Mutating a minibinder against a bacterial Sel1 repeat protein

The target is a bacterial Sel1 repeat family protein: MMYEQGLGFDKNAEQGNSAAQFNLGVCYENGIGTAKDFSKANKWYRKASEQGDGLAIGNLDMLYIRGQGVKVNKVAGIALLLMSSMMDTSPQNQARKNISSTQGLTPEMVSEAQALSAEMNETNNILEPLDNYLNI

The starting minibinder is: SREEAFRILERVYGPRFMAELEASGESVSAAEIREKLREYARKSLREAIAVAEASGDDDDKNIAEFLRSLLQ

In silico complex, binder last:
């Protein structure tokens, strides 16, 4: 009885939903079917990121690096890129390339990003450490 | 444009499709890959439409209507 209520449904539904949530984020980011809205793209990428979707985390990071719908924060962006690269090791994930191509990084900024990503990993939570770092 | 939107969405679906194909372990020809990617993209569009329609947000509904037009 308890088995039917919790275990099998959540795993399968969560997997499909994160890819769909990511796709909605892409639509808002690129103005597909509606006007571009980076704030709503952020919302959908955050929902997918909560489910461990490494590609969604990777797109969320670029919003912070570019300051799209959020204030520019390269430390937050690099921390999310590090998490993306750790959660999705496929060769199609661009996170490592995006880290190396990000300009204006000091050793101190990289160290802060590594500490933030370590907190995300240690707590098994991406968004709370991110939001605490951003004071939101 | 619809053509530009479809190209962007295909780039999005490629990585997930390839990861699932590799996990399946099946040997697949180049022609089969293209057909399977097309069907994967259509499935992915239907799933995005369902999430968008369930949200209750008008902009999400506009996205769903547009994505539905790509399936025709």
């Amino acid at each position: 009885m308890m088995y039917e209520q919790g275990l099998g449904f959540d795993k399968n539904a969560e997997q499909g939903n994160s890819a769909a949530q990511f796709n909605l984020g892409v639509c808002y980011e690129n103005g597909i079917g509606t006007a571009k809205d980076f704030s709503k793209a952020n919302k959908w990428y955050r929902k997918a990121s909560e489910q461990g979707d490494g590609l969604a985390i990777g797109n969320l990071d670029m919003l912070y690096i570019r300051g799209q719908g959020v204030k520019v924060n390269k430390v937050a962006g690099i921390a999310l890129l590090l998490m993306s690269s750790m959660m999705d090791t496929s060769p199609q994930n661009q996170a490592r390339k995006n880290i190396s191509s990000t300009q204006g990084l000091t050793p101190e900024m990289v160290s802060e990003a590594q500490a933030l990503s370590a907190e995300m990993n240690e707590t098994n939570n991406i968004l709370e450490p991110l939001d605490n770092y951003l004071n939101i | 444009s619809r053509e530009e939107a479809f190209r962007i969405l295909e780039r999005v679906y490629g990585p997930r499709f390839m990861a699932e194909l590799e996990a399946s372990g099946e040997s697949v020809s180049a022609a089969e890959i293209r057909e399977k990617l097309r069907e994967y993209a259509r499935k992915s569009l239907r799933e995005a439409i369902a999430v968008a329609e369930a949200s209750g947000d008008d902009d999400d509904k506009n996205i769903a209507e547009f994505l539905r037009s790509l399936l025709q």

All structures and effects on binding described here are computed rather than measured, with each outcome reflecting how a model judges the predicted interface.

The first trial, p.Leu9Glu in the binder's first helix, is predicted to be neutral. Leu9 rests against the target's Ile32, whereas glutamate finds no steady partner. Elsewhere, binder Arg11 meets target Asn30, binder Glu22 meets target Pro91, and binder Val12 trades the target's Phe22 for Asn23. These shifts may offset the lost hydrophobic contact. The starting design remains the incumbent, the best design so far and the base for the next mutation.

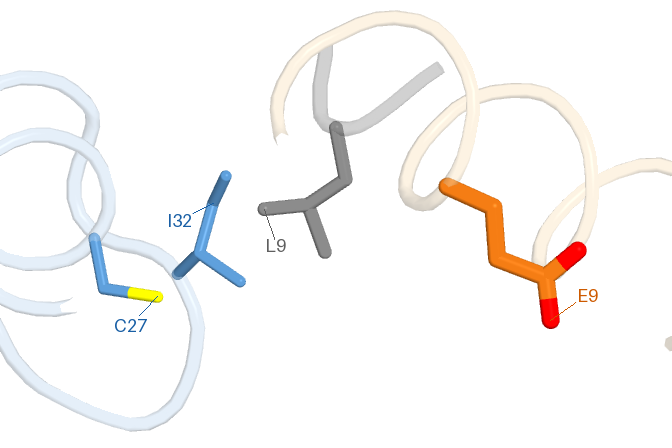
The p.Leu9Glu site with target Cys27 and Ile32, showing the old side chain in gray, the new one in orange and target residues in blue. Here and below, any dashes link polar atoms that lie close in one sampled model; a bond that most other predictions lack is treated as absent in the text.

In the second helix, p.Glu47Thr leaves predicted binding about the same. Glutamate only grazes the target's Gly16 and Ala20, while threonine settles against Ala20. Binder Tyr13 also gains a hydrogen bond to target Asn23, but the added contacts bring no clear advantage, and the mutation is not kept.

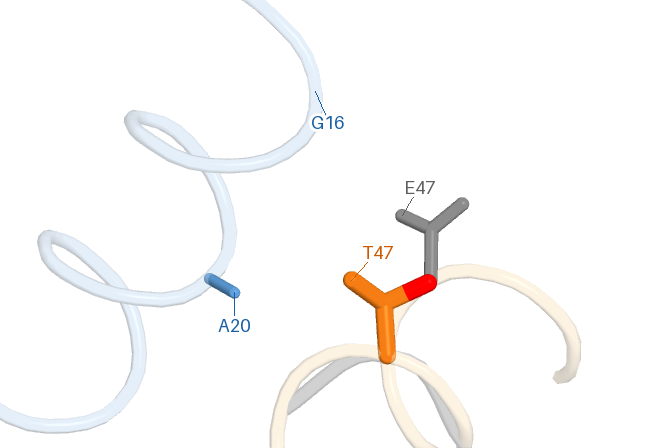
The p.Glu47Thr site beside target Gly16 and Ala20.

Farther along that helix, p.Ser55Val is predicted to impair binding. Serine lies against the target's Trp44, but valine hardly reaches the ring, and binder Ile63 loses contact with target Leu24. A more hydrophobic residue need not fit better beside an aromatic one: valine branches close to the backbone and may disturb how the helix seats. Ser55 stays.

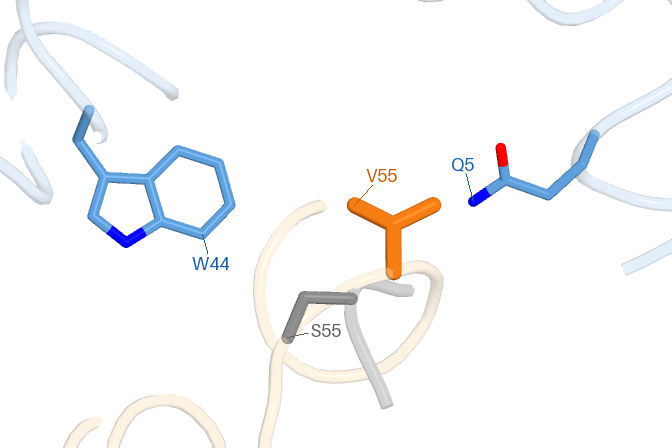
The p.Ser55Val site with target Gln5 and Trp44, the old binder laid onto the new pose.

The next trial, p.Leu9Lys/p.Ala48Tyr, comes out far behind in the prediction. In the incumbent, Leu9 contacts target Ile32, and Ala48, in the second helix, sits just within reach of target Ala20, Asn23 and Leu24. The model cannot place the mutant reliably, so there are no new contacts to read. Tyrosine may be too bulky for the space around position 48, although this trial cannot separate its effect from that of lysine. Both are discarded.

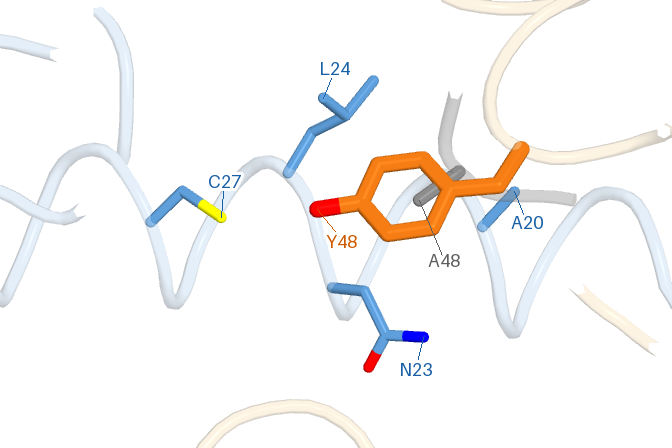
The p.Ala48Tyr site among target Ala20, Asn23, Leu24 and Cys27.

With p.Met18Leu, in the first helix, the prediction is essentially unchanged. Both hydrophobic side chains merely brush Gln92 in a target loop, so the exchange seems to matter little to the interface. The incumbent stands.

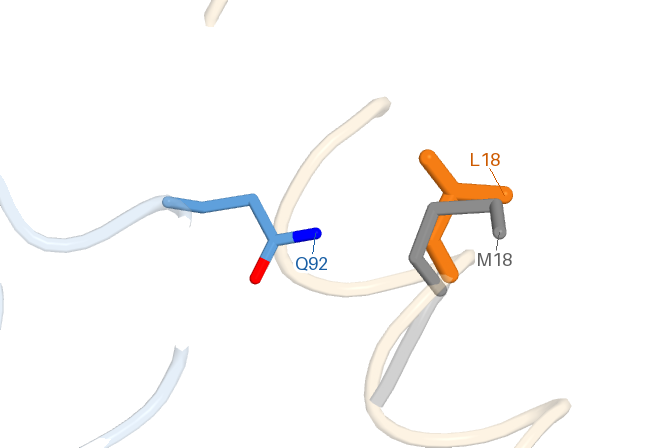
The p.Met18Leu site near target Gln92.

The double mutant p.Arg16Phe/p.Ala52Leu is expected to be a much weaker binder. Arg16, in the first helix, lies against target Ala19 and Leu55 and forms a salt bridge with target Asp53. Ala52, in the second, touches target Leu24. The mutant has no dependable modelled pose. Phenylalanine cannot supply the salt bridge, and leucine may crowd a site that accommodates alanine, so either or both could be responsible. Neither is kept.

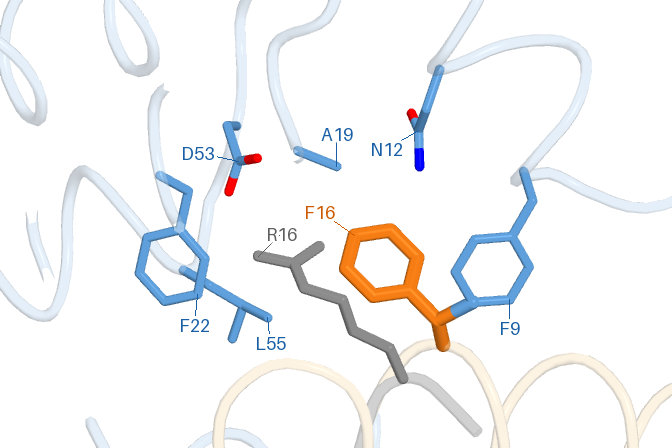
The p.Arg16Phe site with target residues including Ala19, Phe22, Asp53 and Leu55.

In the third helix, p.Asn62Asp is predicted to be neutral. Asparagine and aspartate are similar in shape, and each only skims the target's Gly33, so the new charge apparently has little to act on. Binder Ala48 draws closer to target Ala20, but the incumbent is unchanged.

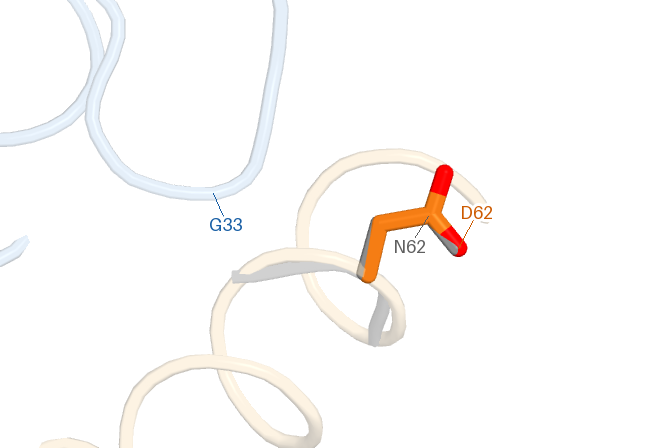
The p.Asn62Asp site next to target Gly33.

Shortening an acidic side chain in the first helix, p.Glu22Asp, makes no clear difference to predicted binding. Glutamate has a glancing contact with target Gln92, and aspartate has equally light ones with target Pro91 and Gln92. The position appears peripheral, and Glu22 stays.

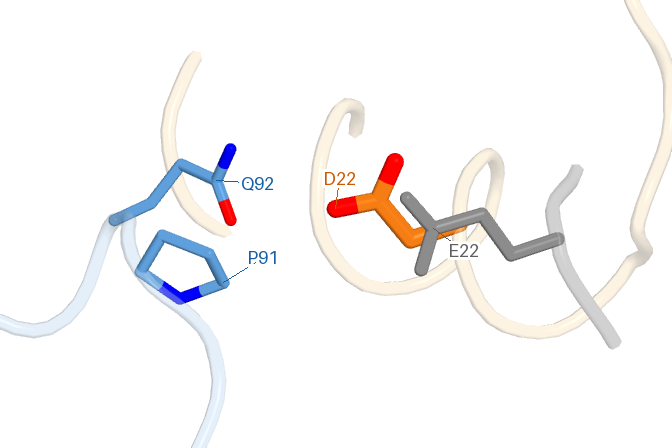
The p.Glu22Asp site with target Pro91 and Gln92.

The mutation p.Asn62Gln comes out level in the prediction. The longer amide reaches toward target Thr34 as well as Gly33 but engages neither firmly. It is not carried forward.

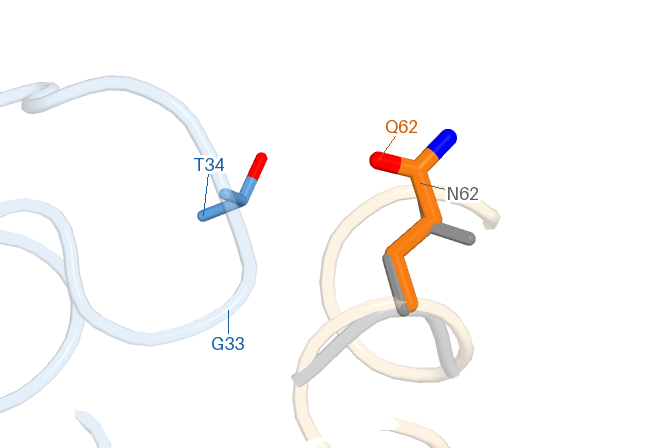
The p.Asn62Gln site beside target Gly33 and Thr34.

Back in the first helix, p.Leu9Tyr is about as likely to bind as the incumbent, by the model. Tyrosine gives up leucine's contact with target Ile32 and only brushes target Asn23, while binder Val51 picks up target Glu14. Together with the glutamate result, this suggests that the contact made by Leu9 is dispensable. The starting design is retained.

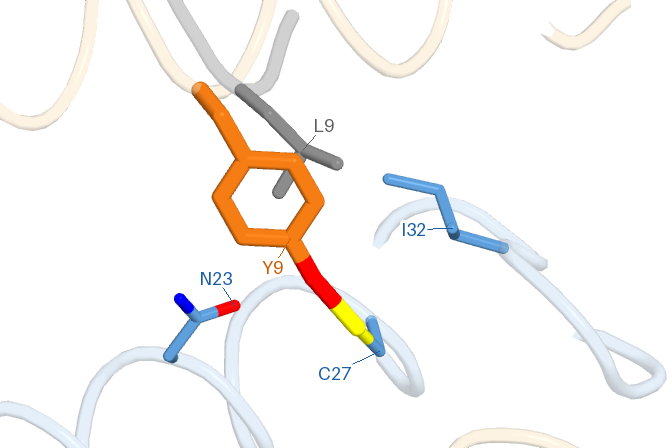
The p.Leu9Tyr site with target Asn23, Cys27 and Ile32.

In the second helix, p.Ala48Thr is predicted to improve binding. Where alanine made only faint contact, threonine fits against the target's Asn23 and Leu24 and forms a hydrogen bond with Asn23. Its hydroxyl and methyl groups plausibly suit this pairing of an amide and a hydrophobic side chain, without much added bulk. Binder Ser44 also gains a hydrogen bond to Asn23, binder Tyr13 loses its contact there, and binder Arg16 reaches target Phe22. This design becomes the incumbent.

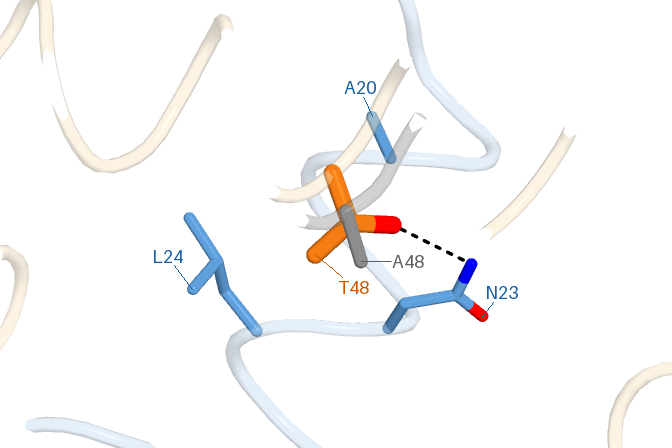
The p.Ala48Thr site among target Ala20, Asn23 and Leu24.

On that background, p.Pro15Gln/p.Met18Leu is predicted to be neutral. Both first-helix positions face the target's Gln92. Gln15 preserves proline's contact and adds a hydrogen bond to the Gln92 backbone, and Leu18 sits more snugly than methionine did. Binder Leu67, however, loses target Cys27, which may cancel any gain. The pair is dropped.

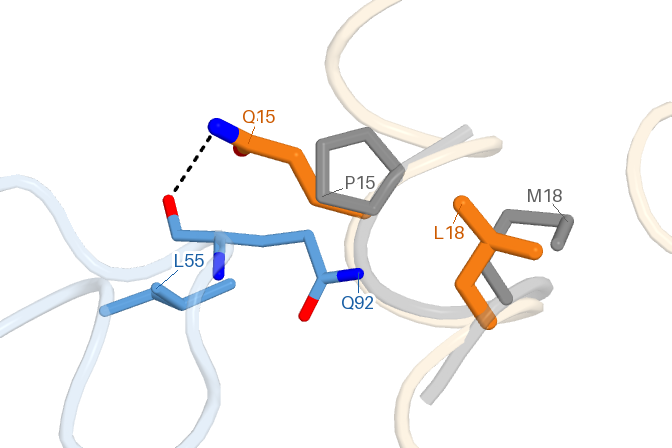
The p.Pro15Gln/p.Met18Leu sites with target Leu55 and Gln92.

The combination p.Pro15Gln/p.Glu22Asp comes out even with the incumbent in the prediction. Here Gln15 has a looser contact with target Gln92 than proline has, and Asp22 stays at the fringe of target Pro91 and Gln92. Binder Asp59 gains a hydrogen bond to target Thr34, while binder Ser44 loses its bond to target Asn23 and binder Leu67 leaves target Cys27. Gains and losses seem to balance, and neither mutation is kept.

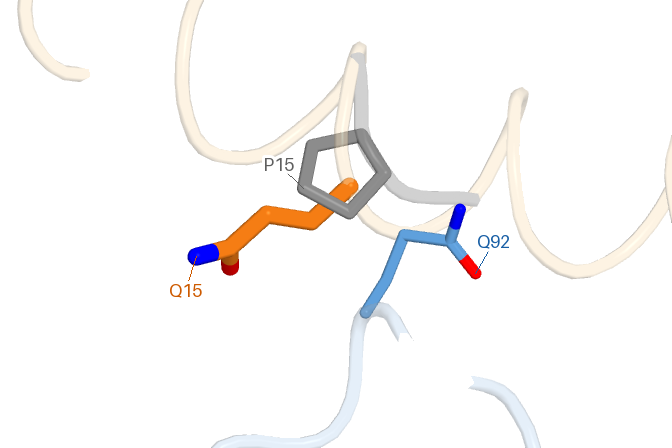
The p.Pro15Gln site near target Gln92.

Early in the first helix, p.Ala5Gln/p.Leu9Ile is predicted to be beneficial. Both original residues touch the target's Ile32, yet neither replacement holds a steady target contact, so their own contacts do not explain the result. Nearby, binder Arg11 now lies against target Asn30 and forms a hydrogen bond with it. Binder Val12 leaves the target's Phe22 and Val26 for Asn23, and binder Pro15 loses target Gln92. The helix may be settling into a more favorable position, though neither mutation can be credited alone. Both join Thr48 in the new incumbent.

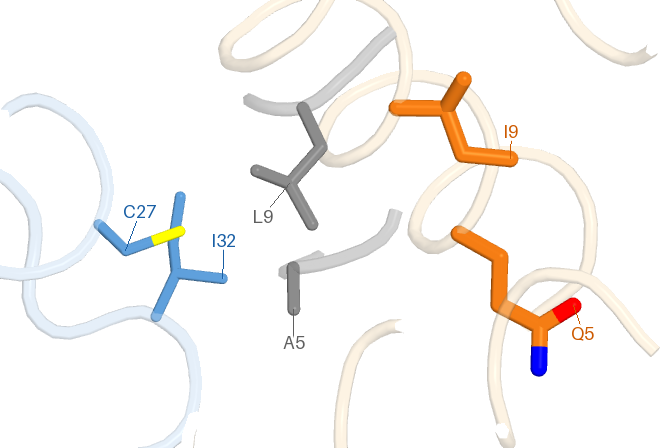
The p.Ala5Gln/p.Leu9Ile sites with target Cys27 and Ile32.

In the same helix, p.Val12Ala/p.Met18Leu is predicted to be deleterious. Val12 nestles among the target's Asn23, Cys27 and Ile32, whereas alanine contacts target Val26 instead. Position 18 keeps its contact with target Gln92. Binder Arg11 loses its hold on target Asn30, and binder Glu47 its contact with target Asn17. New contacts from binder Gln5 to target Gly31 and Ile32, and from binder Ile8 to target Asn30, apparently do not compensate. Since p.Met18Leu alone was neutral on an earlier background, the loss of valine's bulk is the likelier cause. The incumbent stands.

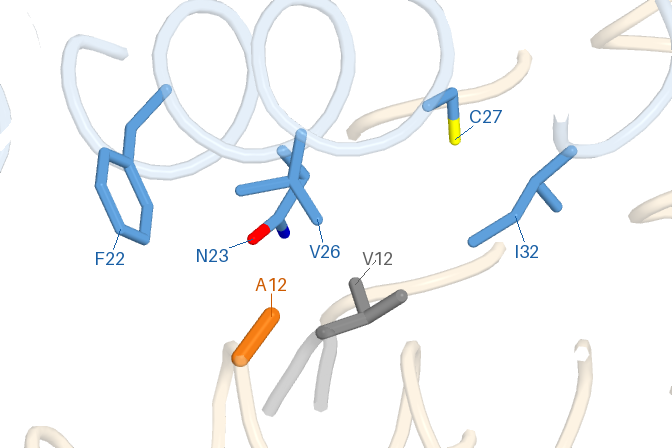
The p.Val12Ala site among target Phe22, Asn23, Val26, Cys27 and Ile32.

In the third helix, p.Asn62Arg has no clear effect on predicted binding. Like asparagine, arginine only skims target Gly33, and it lightly touches Thr34 too. Binder Thr48 regains a hydrogen bond to target Asn23 that the incumbent lacks, and binder Ala52 meets target Leu24, while binder Glu47 and Leu67 lose contact with target Asn17 and Cys27, respectively. Asn62 stays.

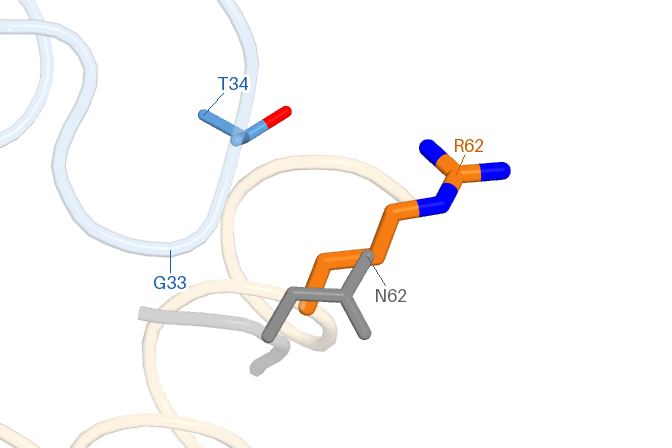
The p.Asn62Arg site beside target Gly33 and Thr34.

The best design overall carries p.Ala5Gln/p.Leu9Ile/p.Ala48Thr. Its interface is modelled with confidence, and it is expected to be a stronger binder than the starting design.

Its sequence is: SREEQFRIIERVYGPRFMAELEASGESVSAAEIREKLREYARKSLRETIAVAEASGDDDDKNIAEFLRSLLQ

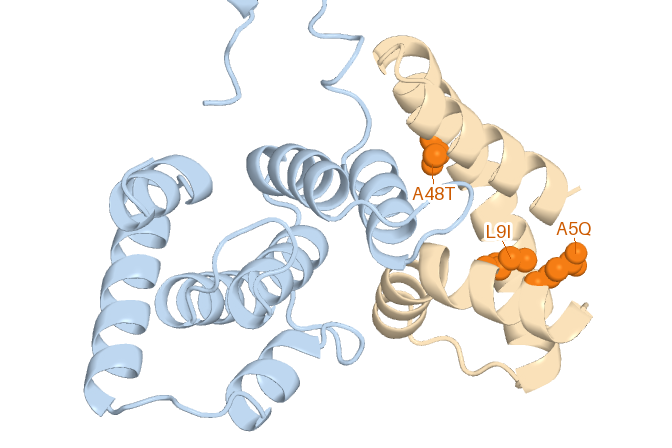
The whole final complex, with the target in pale blue, the binder in pale orange and the side chains that differ from the start as orange spheres.

Against this target, the predictions favor compact side chains where the binder's second helix meets the target's helices. Threonine suits position 48, against target Leu24, although its hydrogen bond to target Asn23 is absent from the final model, where binder Ser44 bonds to that residue. Serine does better than valine at position 55, beside target Trp44. In the first helix, the favored arrangement has hydrophobic Val12 against target Cys27 and Ile32, Arg11 bonded to target Asn30, and positively charged Arg16 paired with target Asp53. The binder's Gln5 and Ile9 appear to help indirectly, as a pair.

Other modelled contacts persist from start to finish but are untested by mutation. The binder's hydrophobic Val51, Ile63, Phe66 and Leu67 cover a target surface that includes Leu24, Cys27, Tyr28, Ile32 and Trp44. Its acidic Asp57 and Asp59 pair with target Lys40, and its Asp60 forms hydrogen bonds with target Tyr28 and Trp44.

The substitutions tried at binder positions 15, 18, 22, 47 and 62 offer no predicted gain. The predictions argue against valine at 55 and, less certainly because these mutations come in pairs, against bulky residues at 48 or 52, removing the charge at 16, or shrinking the side chain at 12.